The target was a two-component system response regulator from Sphingomonas oleivorans, possibly just one domain of the protein. The site on it was a patch of helices and connecting loops, where hydrophobic side chains lay among charged ones.

Target sequence: MVIAIVDDDKAVLDAMSSFIRSLGYRVRTFQSGKAFLDHEGIGEIACLFTDIQMPGLSGFELHDIVRLNRPAIPVVLMTALADASVRARALSSGARCFLEKPIAGREIMNCLSGIFDA

The starting binder was a 126-residue nanobody: QVQLVESGGGLVQAGGSLRLSCAASGRTSNILVVGWFRQAPGKEREIVGAILIDSGRAYYADSVRGRVTISRDYAQNTVYLQMNSLKPEDTAVYYCAAVDLDSDSGPGYAGRWDYWGQGTQVTVSS

Structure prediction before any mutation:
Amino acid sequence: MVIAIVDDDKAVLDAMSSFIRSLGYRVRTFQSGKAFLDHEGIGEIACLFTDIQMPGLSGFELHDIVRLNRPAIPVVLMTALADASVRARALSSGARCFLEKPIAGREIMNCLSGIFDA
Amino acid sequence: QVQLVESGGGLVQAGGSLRLSCAASGRTSNILVVGWFRQAPGKEREIVGAILIDSGRAYYADSVRGRVTISRDYAQNTVYLQMNSLKPEDTAVYYCAAVDLDSDSGPGYAGRWDYWGQGTQVTVSS
């Protein structure tokens, strides 16, 4: 199974990638939503983690576009921002999980277990 | 800033075709993606498809897959939605929207596409 992580912060990508790989998943990382959408292996992605606030495409816009080809893809939204309007929108967006940074490893494990372990 | 104007809507018989245009003006060099949306009376606006401006890669909703093509013309700063085999359920106001490279996720409107056209009506008669 391949987990994709989209975040403009390379330190976040490195830390999350290392942790998710330690759980036994393959990981692909992207520094922008555009880079993810240009990637030819989108069909092989089992779950998408994306930051909400990014330059260019936000996590919400990325979610809109990805679901065109993959309407059932599990999407996990991440944010450092505690804005109530962003939180409310994330919760109503159809995302499988909403994670507020800093993200604990237990939160990632619980989210992935809910998606894959039923 | 960017301004988007849709055109090409109208009345067409079921089974017919229309080509919608989304003309962009202003600082268009920073547009990353253009999306086509539609809103039928009494329904929520839904995304129909999107095109990445640099690569030309397009994405389509299942409801229109195989019947529509999204393309772009760099020289004209225009994105097209070619619709074929039209059905009465395709009747809606069609909007184009764009996301800008410099887009900043501000409060309240973050992730809601930065620029929107005014819409063009498509009516498909049986």

Numbering runs sequentially along each chain, not by an antibody scheme. All structures and binding outcomes here were computational estimates, and none was measured. Each mutant was built on the incumbent, the best design up to that point, and compared with it.

Asp104→Ser, in the binder's CDR3, left the predicted likelihood of binding about the same. Neither side chain kept a steady contact with the target, which may explain the indifference. The starting design remained the incumbent.

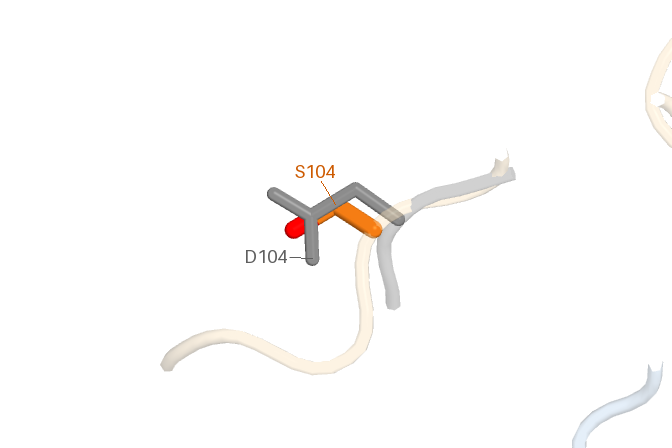
Asp104→Ser, with no target residue near enough to draw; close-ups show old side chains in gray, new ones in orange and target residues in blue. Only one of the repeated predictions is pictured each time, with dashes for its possible hydrogen bonds; the description keeps to bonds found in a majority of the models.

Leu101→Glu and Ala110→Ser, both in CDR3, were together computed to be favorable. Position 101 gave up a backbone hydrogen bond with target Gly56, while position 110 kept its backbone bond to target Arg89. Elsewhere, binder Leu32 and Ile47 gained packing against target Lys34 and Asp64, respectively. Neither replacement could be credited alone, and both passed into the new incumbent.

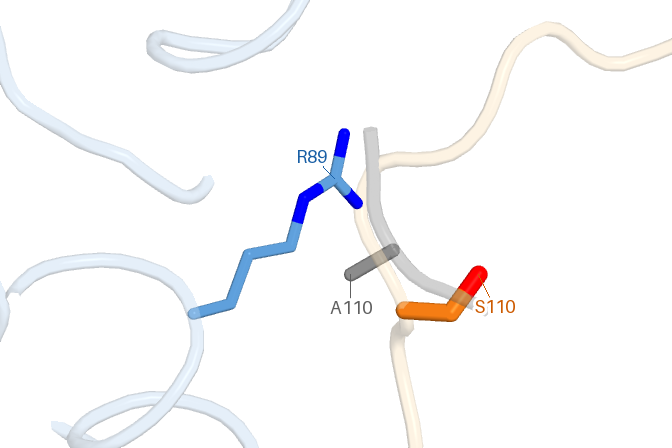
Ala110→Ser beside target Arg89.

Arg112→Pro, in CDR3, made no appreciable difference to predicted binding. Arginine had only grazed target Glu61 and Arg89. Proline rested against Arg89, but binder Leu32 lost its contact with target Lys34, perhaps offsetting the gain. The replacement was not kept.

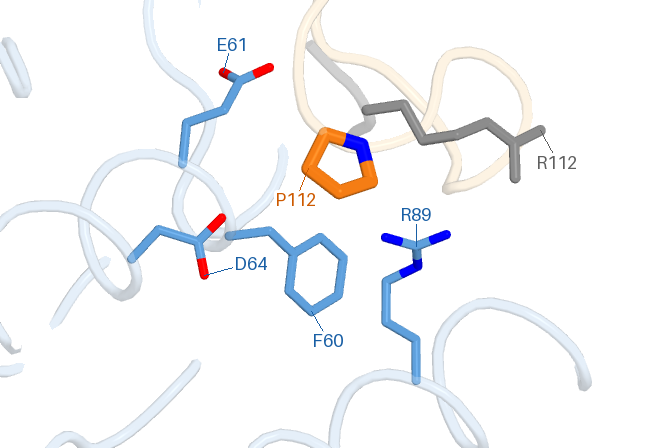
Arg112→Pro with target Phe60, Glu61, Asp64 and Arg89.

With Ser105→Val in CDR3, the nanobody was less likely to bind, by the model. Serine had lain against target Gln53 and Met54, whereas valine kept only Met54. A branched, nonpolar side chain may have fitted this loop less comfortably.

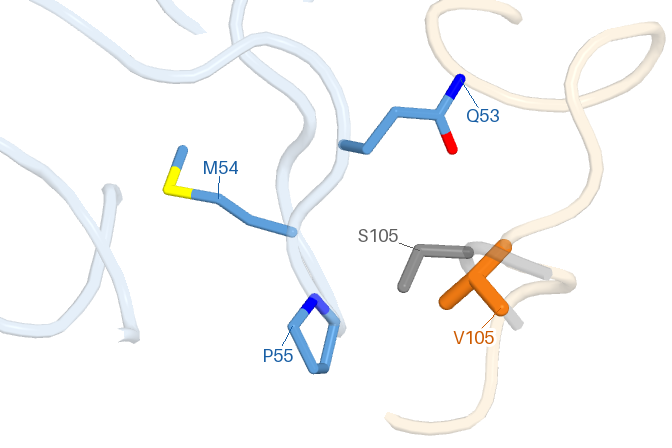
Ser105→Val near target Gln53, Met54 and Pro55.

Val99→Glu, also in CDR3, was predicted to destabilize the complex severely. Valine had nestled against target Leu57 and Glu61, and the mutant could not be placed on the target with confidence. Putting a negative charge between a leucine and another glutamate was a plausible cause.

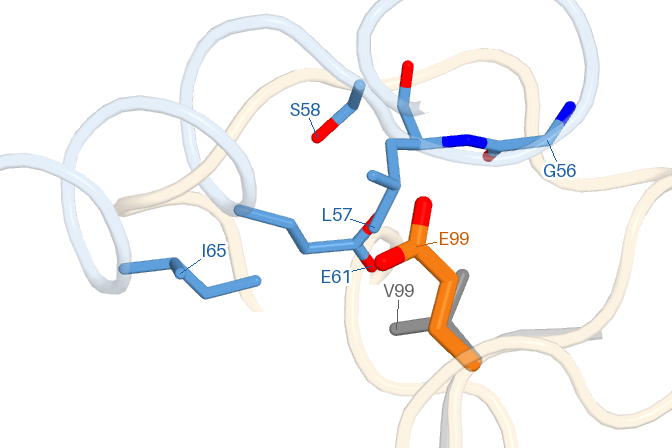
Val99→Glu laid onto the incumbent's pose, with target Gly56, Leu57, Ser58, Glu61 and Ile65.

Pairing Leu32→Ile in CDR1 with Asp54→Tyr in CDR2 was computed to be strongly unfavorable. Isoleucine kept leucine's contact with target Gly56 but not with Lys34. Tyrosine still touched that lysine, but lacked aspartate's salt bridge to it. Both replacements thus gave up something at Lys34, though their shares of the penalty could not be separated.

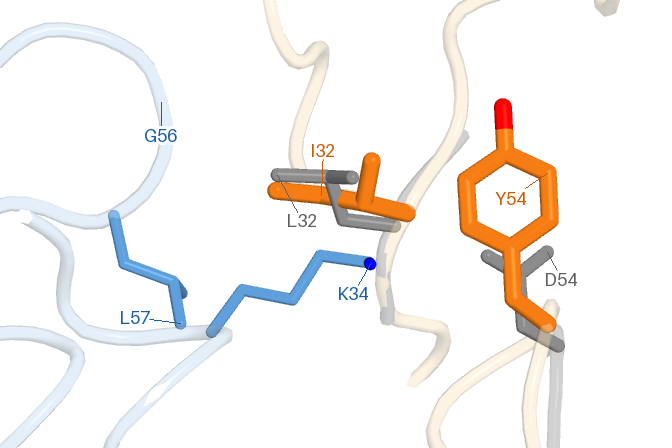
Leu32→Ile and Asp54→Tyr with target Lys34, Gly56 and Leu57.

The CDR3 replacement Val99→Thr made binding far less likely, by the model. In place of valine's packing against target Leu57 and Glu61, there was no dependable arrangement of the complex. Threonine has nearly valine's shape, with a hydroxyl for one methyl group, which suggested that this spot rejected even uncharged polarity.

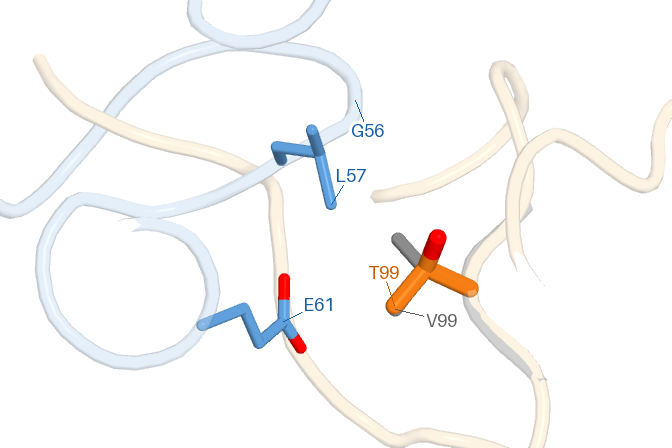
Val99→Thr overlaid on the incumbent's pose, with target Gly56, Leu57 and Glu61.

Leu32→Asn in CDR1 and Arg57→Lys in CDR2 were jointly predicted to destabilize the complex. Leucine had touched target Lys34 and Gly56, and arginine had hydrogen-bonded to the backbone of target Leu37. The nanobody now sat differently, its asparagine against target Arg106 and its lysine just reaching target Ser113, so the result could not be traced to one lost contact.

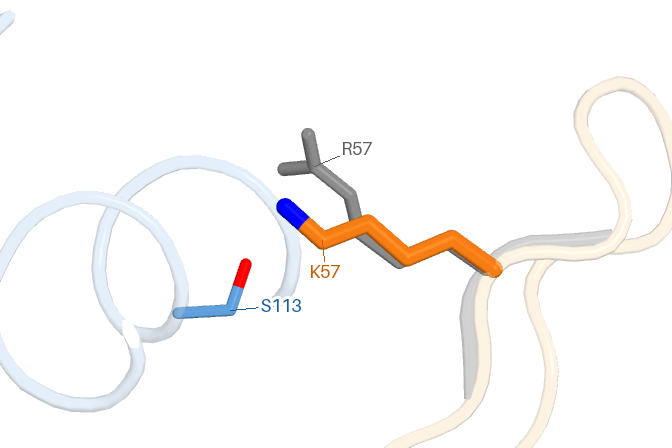
Arg57→Lys near target Ser113, with the old binder laid onto the new pose.

Trp113→His, in CDR3, was computed to be highly unfavorable. Tryptophan had packed against target Glu61 and Ile65 and hydrogen-bonded to Asp64. Histidine retained the packing and a backbone hydrogen bond at Glu61 but lost the other partners, probably because its smaller ring could not span that helix face.

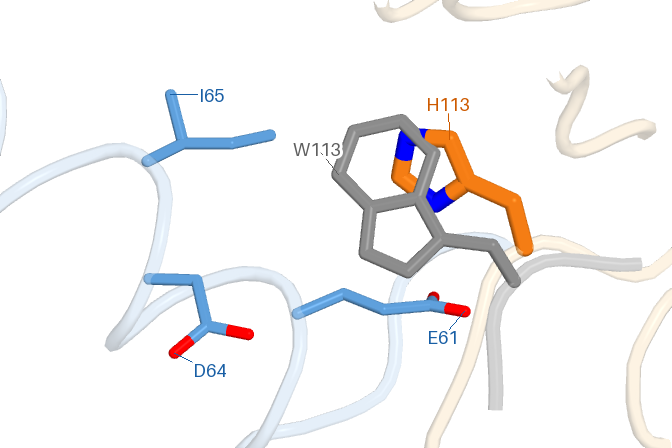
Trp113→His with target Glu61, Asp64 and Ile65.

The mutant carrying Gly111→Leu in CDR3 was less likely to bind, by the model. Glycine had skimmed target Ser58, Phe60, Glu61 and Arg89. Leucine pressed against Phe60 and made a backbone hydrogen bond to Arg89, while binder Tyr109 lost its packing with target Ser58. With gains as well as a loss, the contacts did not readily explain the decline.

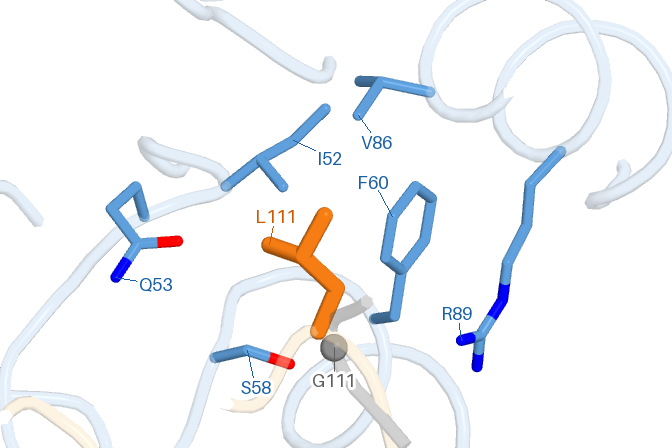
Gly111→Leu among target Ile52, Gln53, Ser58, Phe60, Val86 and Arg89.

Combining Arg57→Tyr in CDR2 with Trp113→Ile in CDR3 was predicted to destabilize the complex greatly. The binder shifted to another pose, with tyrosine against target Leu57 and isoleucine brushing target Arg67. Gone were arginine's bond to the target's Leu37 backbone and tryptophan's hold on target Glu61, Asp64 and Ile65, contacts that may have set the original orientation.

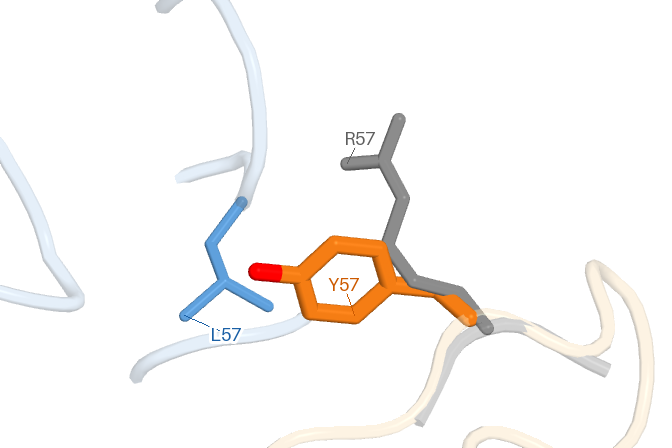
Arg57→Tyr beside target Leu57, with the old binder superimposed on the new pose.

Leu52→Tyr, in CDR2, left the nanobody much less likely to bind, by the model. Leucine had made a hydrophobic contact with target Leu37, and no reliable pose emerged with tyrosine. The longer, hydroxyl-tipped ring may simply not have fitted.

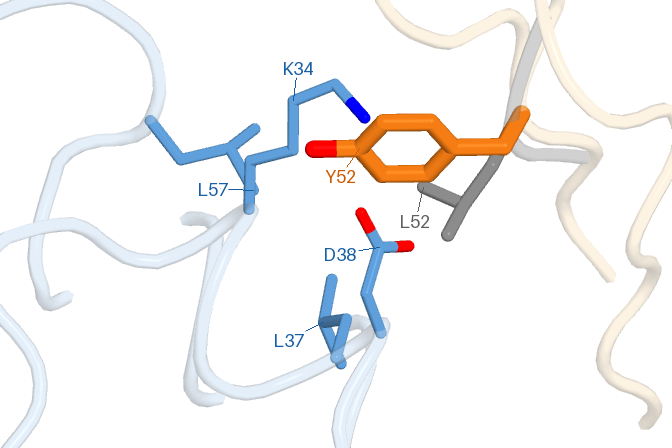
Leu52→Tyr with target Lys34, Leu37, Asp38 and Leu57.

Val33→Asn in CDR1, made with Arg57→Met in CDR2, was computed to be very unfavorable. Valine had sat against target Ile65 and arginine had bonded to the backbone of target Leu37, but the mutant's placement was uncertain. Asparagine brought polarity to a hydrophobic contact and methionine's side chain could not donate a hydrogen bond, so either could have contributed.

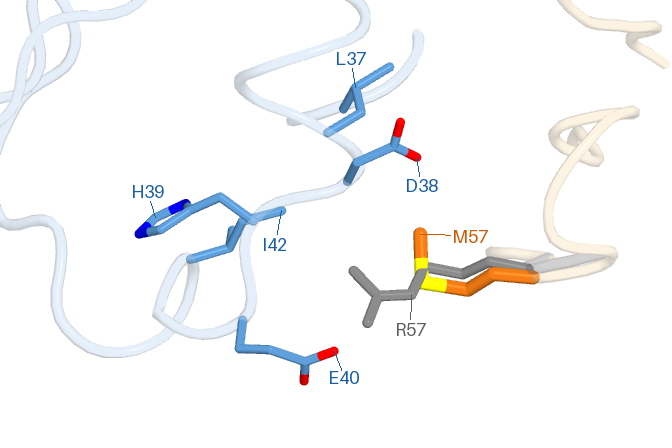
Arg57→Met laid onto the incumbent's pose, with target Leu37, Asp38, His39, Glu40 and Ile42.

Asp54→Glu in CDR2 plus Arg112→Gln in CDR3 was predicted to destabilize the complex. Glutamate preserved both the packing and the salt bridge with target Lys34. Glutamine stayed in faint contact with target Glu61 and lost only a marginal one with Arg89. These small differences offered no clear explanation.

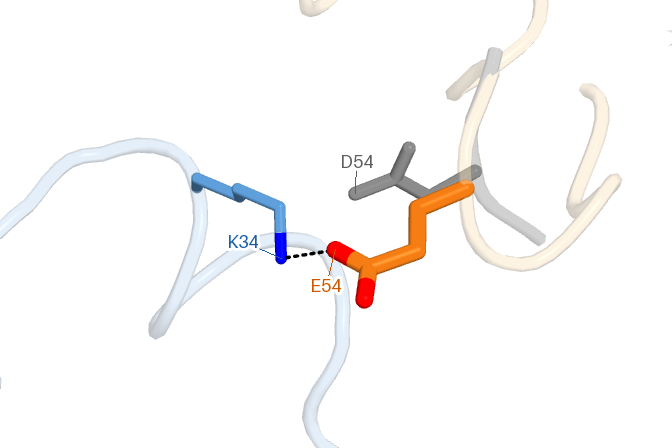
Asp54→Glu beside target Lys34.

The CDR3 pair Val99→Ser and Ser110→Phe made binding far less likely, by the model. The incumbent's valine had packed against target Leu57 and Glu61, and its Ser110 backbone had bonded to target Arg89, but the mutant yielded no trustworthy structure of the complex. That agreed with the other polar replacements at position 99, although phenylalanine's bulk may also have mattered.

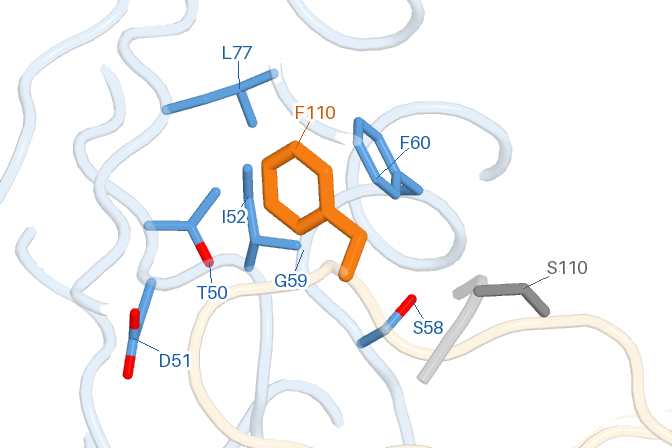
Ser110→Phe overlaid on the incumbent's pose, with target residues including Ile52, Ser58, Phe60 and Leu77.

Val99→Leu with its CDR3 neighbor Asp100→Tyr was computed to be unfavorable. Leucine kept valine's contacts with target Leu57 and Glu61, and position 100 still only grazed target Gly56. However, binder Trp113 and Ile47 lost their contacts with target Asp64, and binder Val33 traded target Ile65 for Leu57. Staying hydrophobic at position 99 may have preserved the pose, while the added bulk disturbed the fit nearby.

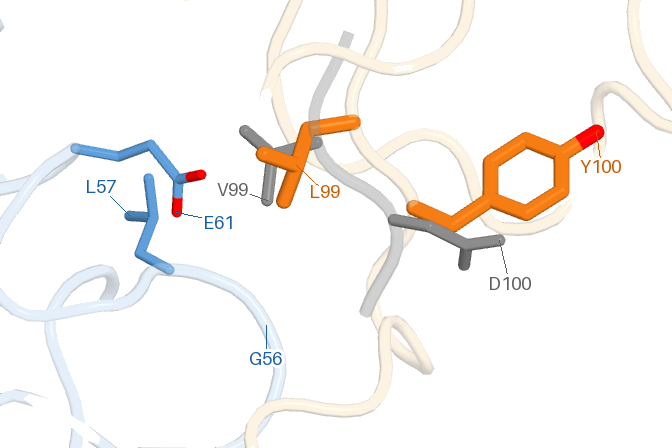
Val99→Leu and Asp100→Tyr with target Gly56, Leu57 and Glu61.

Asp114→Ala, in CDR3, was predicted to stabilize the complex. Aspartate had held a negative charge close to target Glu61, whereas neutral alanine touched it only lightly, so relief from repulsion was the likely benefit. Binder Val33 also gained packing with target Leu57, and binder Ser55 a hydrogen bond to target Asp38. This mutant became the incumbent.

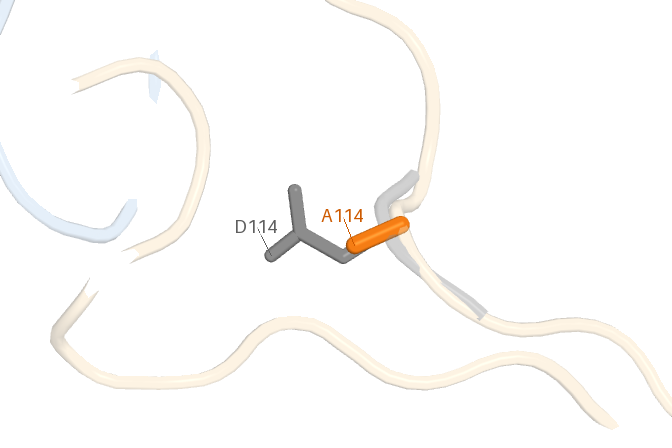
Asp114→Ala, with no target residue close enough to draw.

The best design overall therefore carried Leu101→Glu, Ala110→Ser and Asp114→Ala. By the model, it was far more likely to bind than the starting nanobody, and its interface was predicted with confidence.

Final sequence: QVQLVESGGGLVQAGGSLRLSCAASGRTSNILVVGWFRQAPGKEREIVGAILIDSGRAYYADSVRGRVTISRDYAQNTVYLQMNSLKPEDTAVYYCAAVDEDSDSGPGYSGRWAYWGQGTQVTVSS

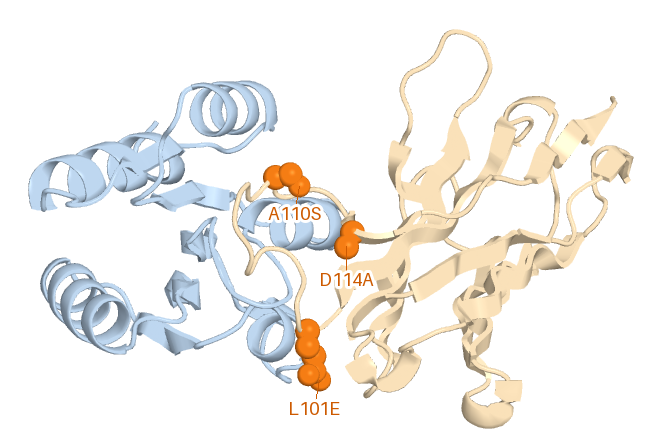
The whole final complex, with the target in pale blue, the binder in pale orange and side chains that differ from the start as orange spheres.

Against this target, the predictions favored closely fitted hydrophobic side chains over its Leu37, Leu57 and Ile65. The clearest cases in the binder were a small, nonpolar valine at position 99, leucine rather than tyrosine at 52, and a tryptophan at 113 spanning target Glu61, Asp64 and Ile65. Binder Leu32 and Val33 added packing, Asp54 paired with target Lys34, and Arg57 bonded to the target backbone from Leu37 to His39, though the case for keeping these rested on paired replacements.

The predictions also favored a small neutral residue at binder position 114, near target Glu61, and Glu101 with Ser110 as a pair, while serine at 104 and proline at 112 were tolerated. They argued against acidic side chains next to target Glu61, polarity at binder position 99, a smaller residue at 113, and added bulk at 52, 105 or 111, even where it created new contacts.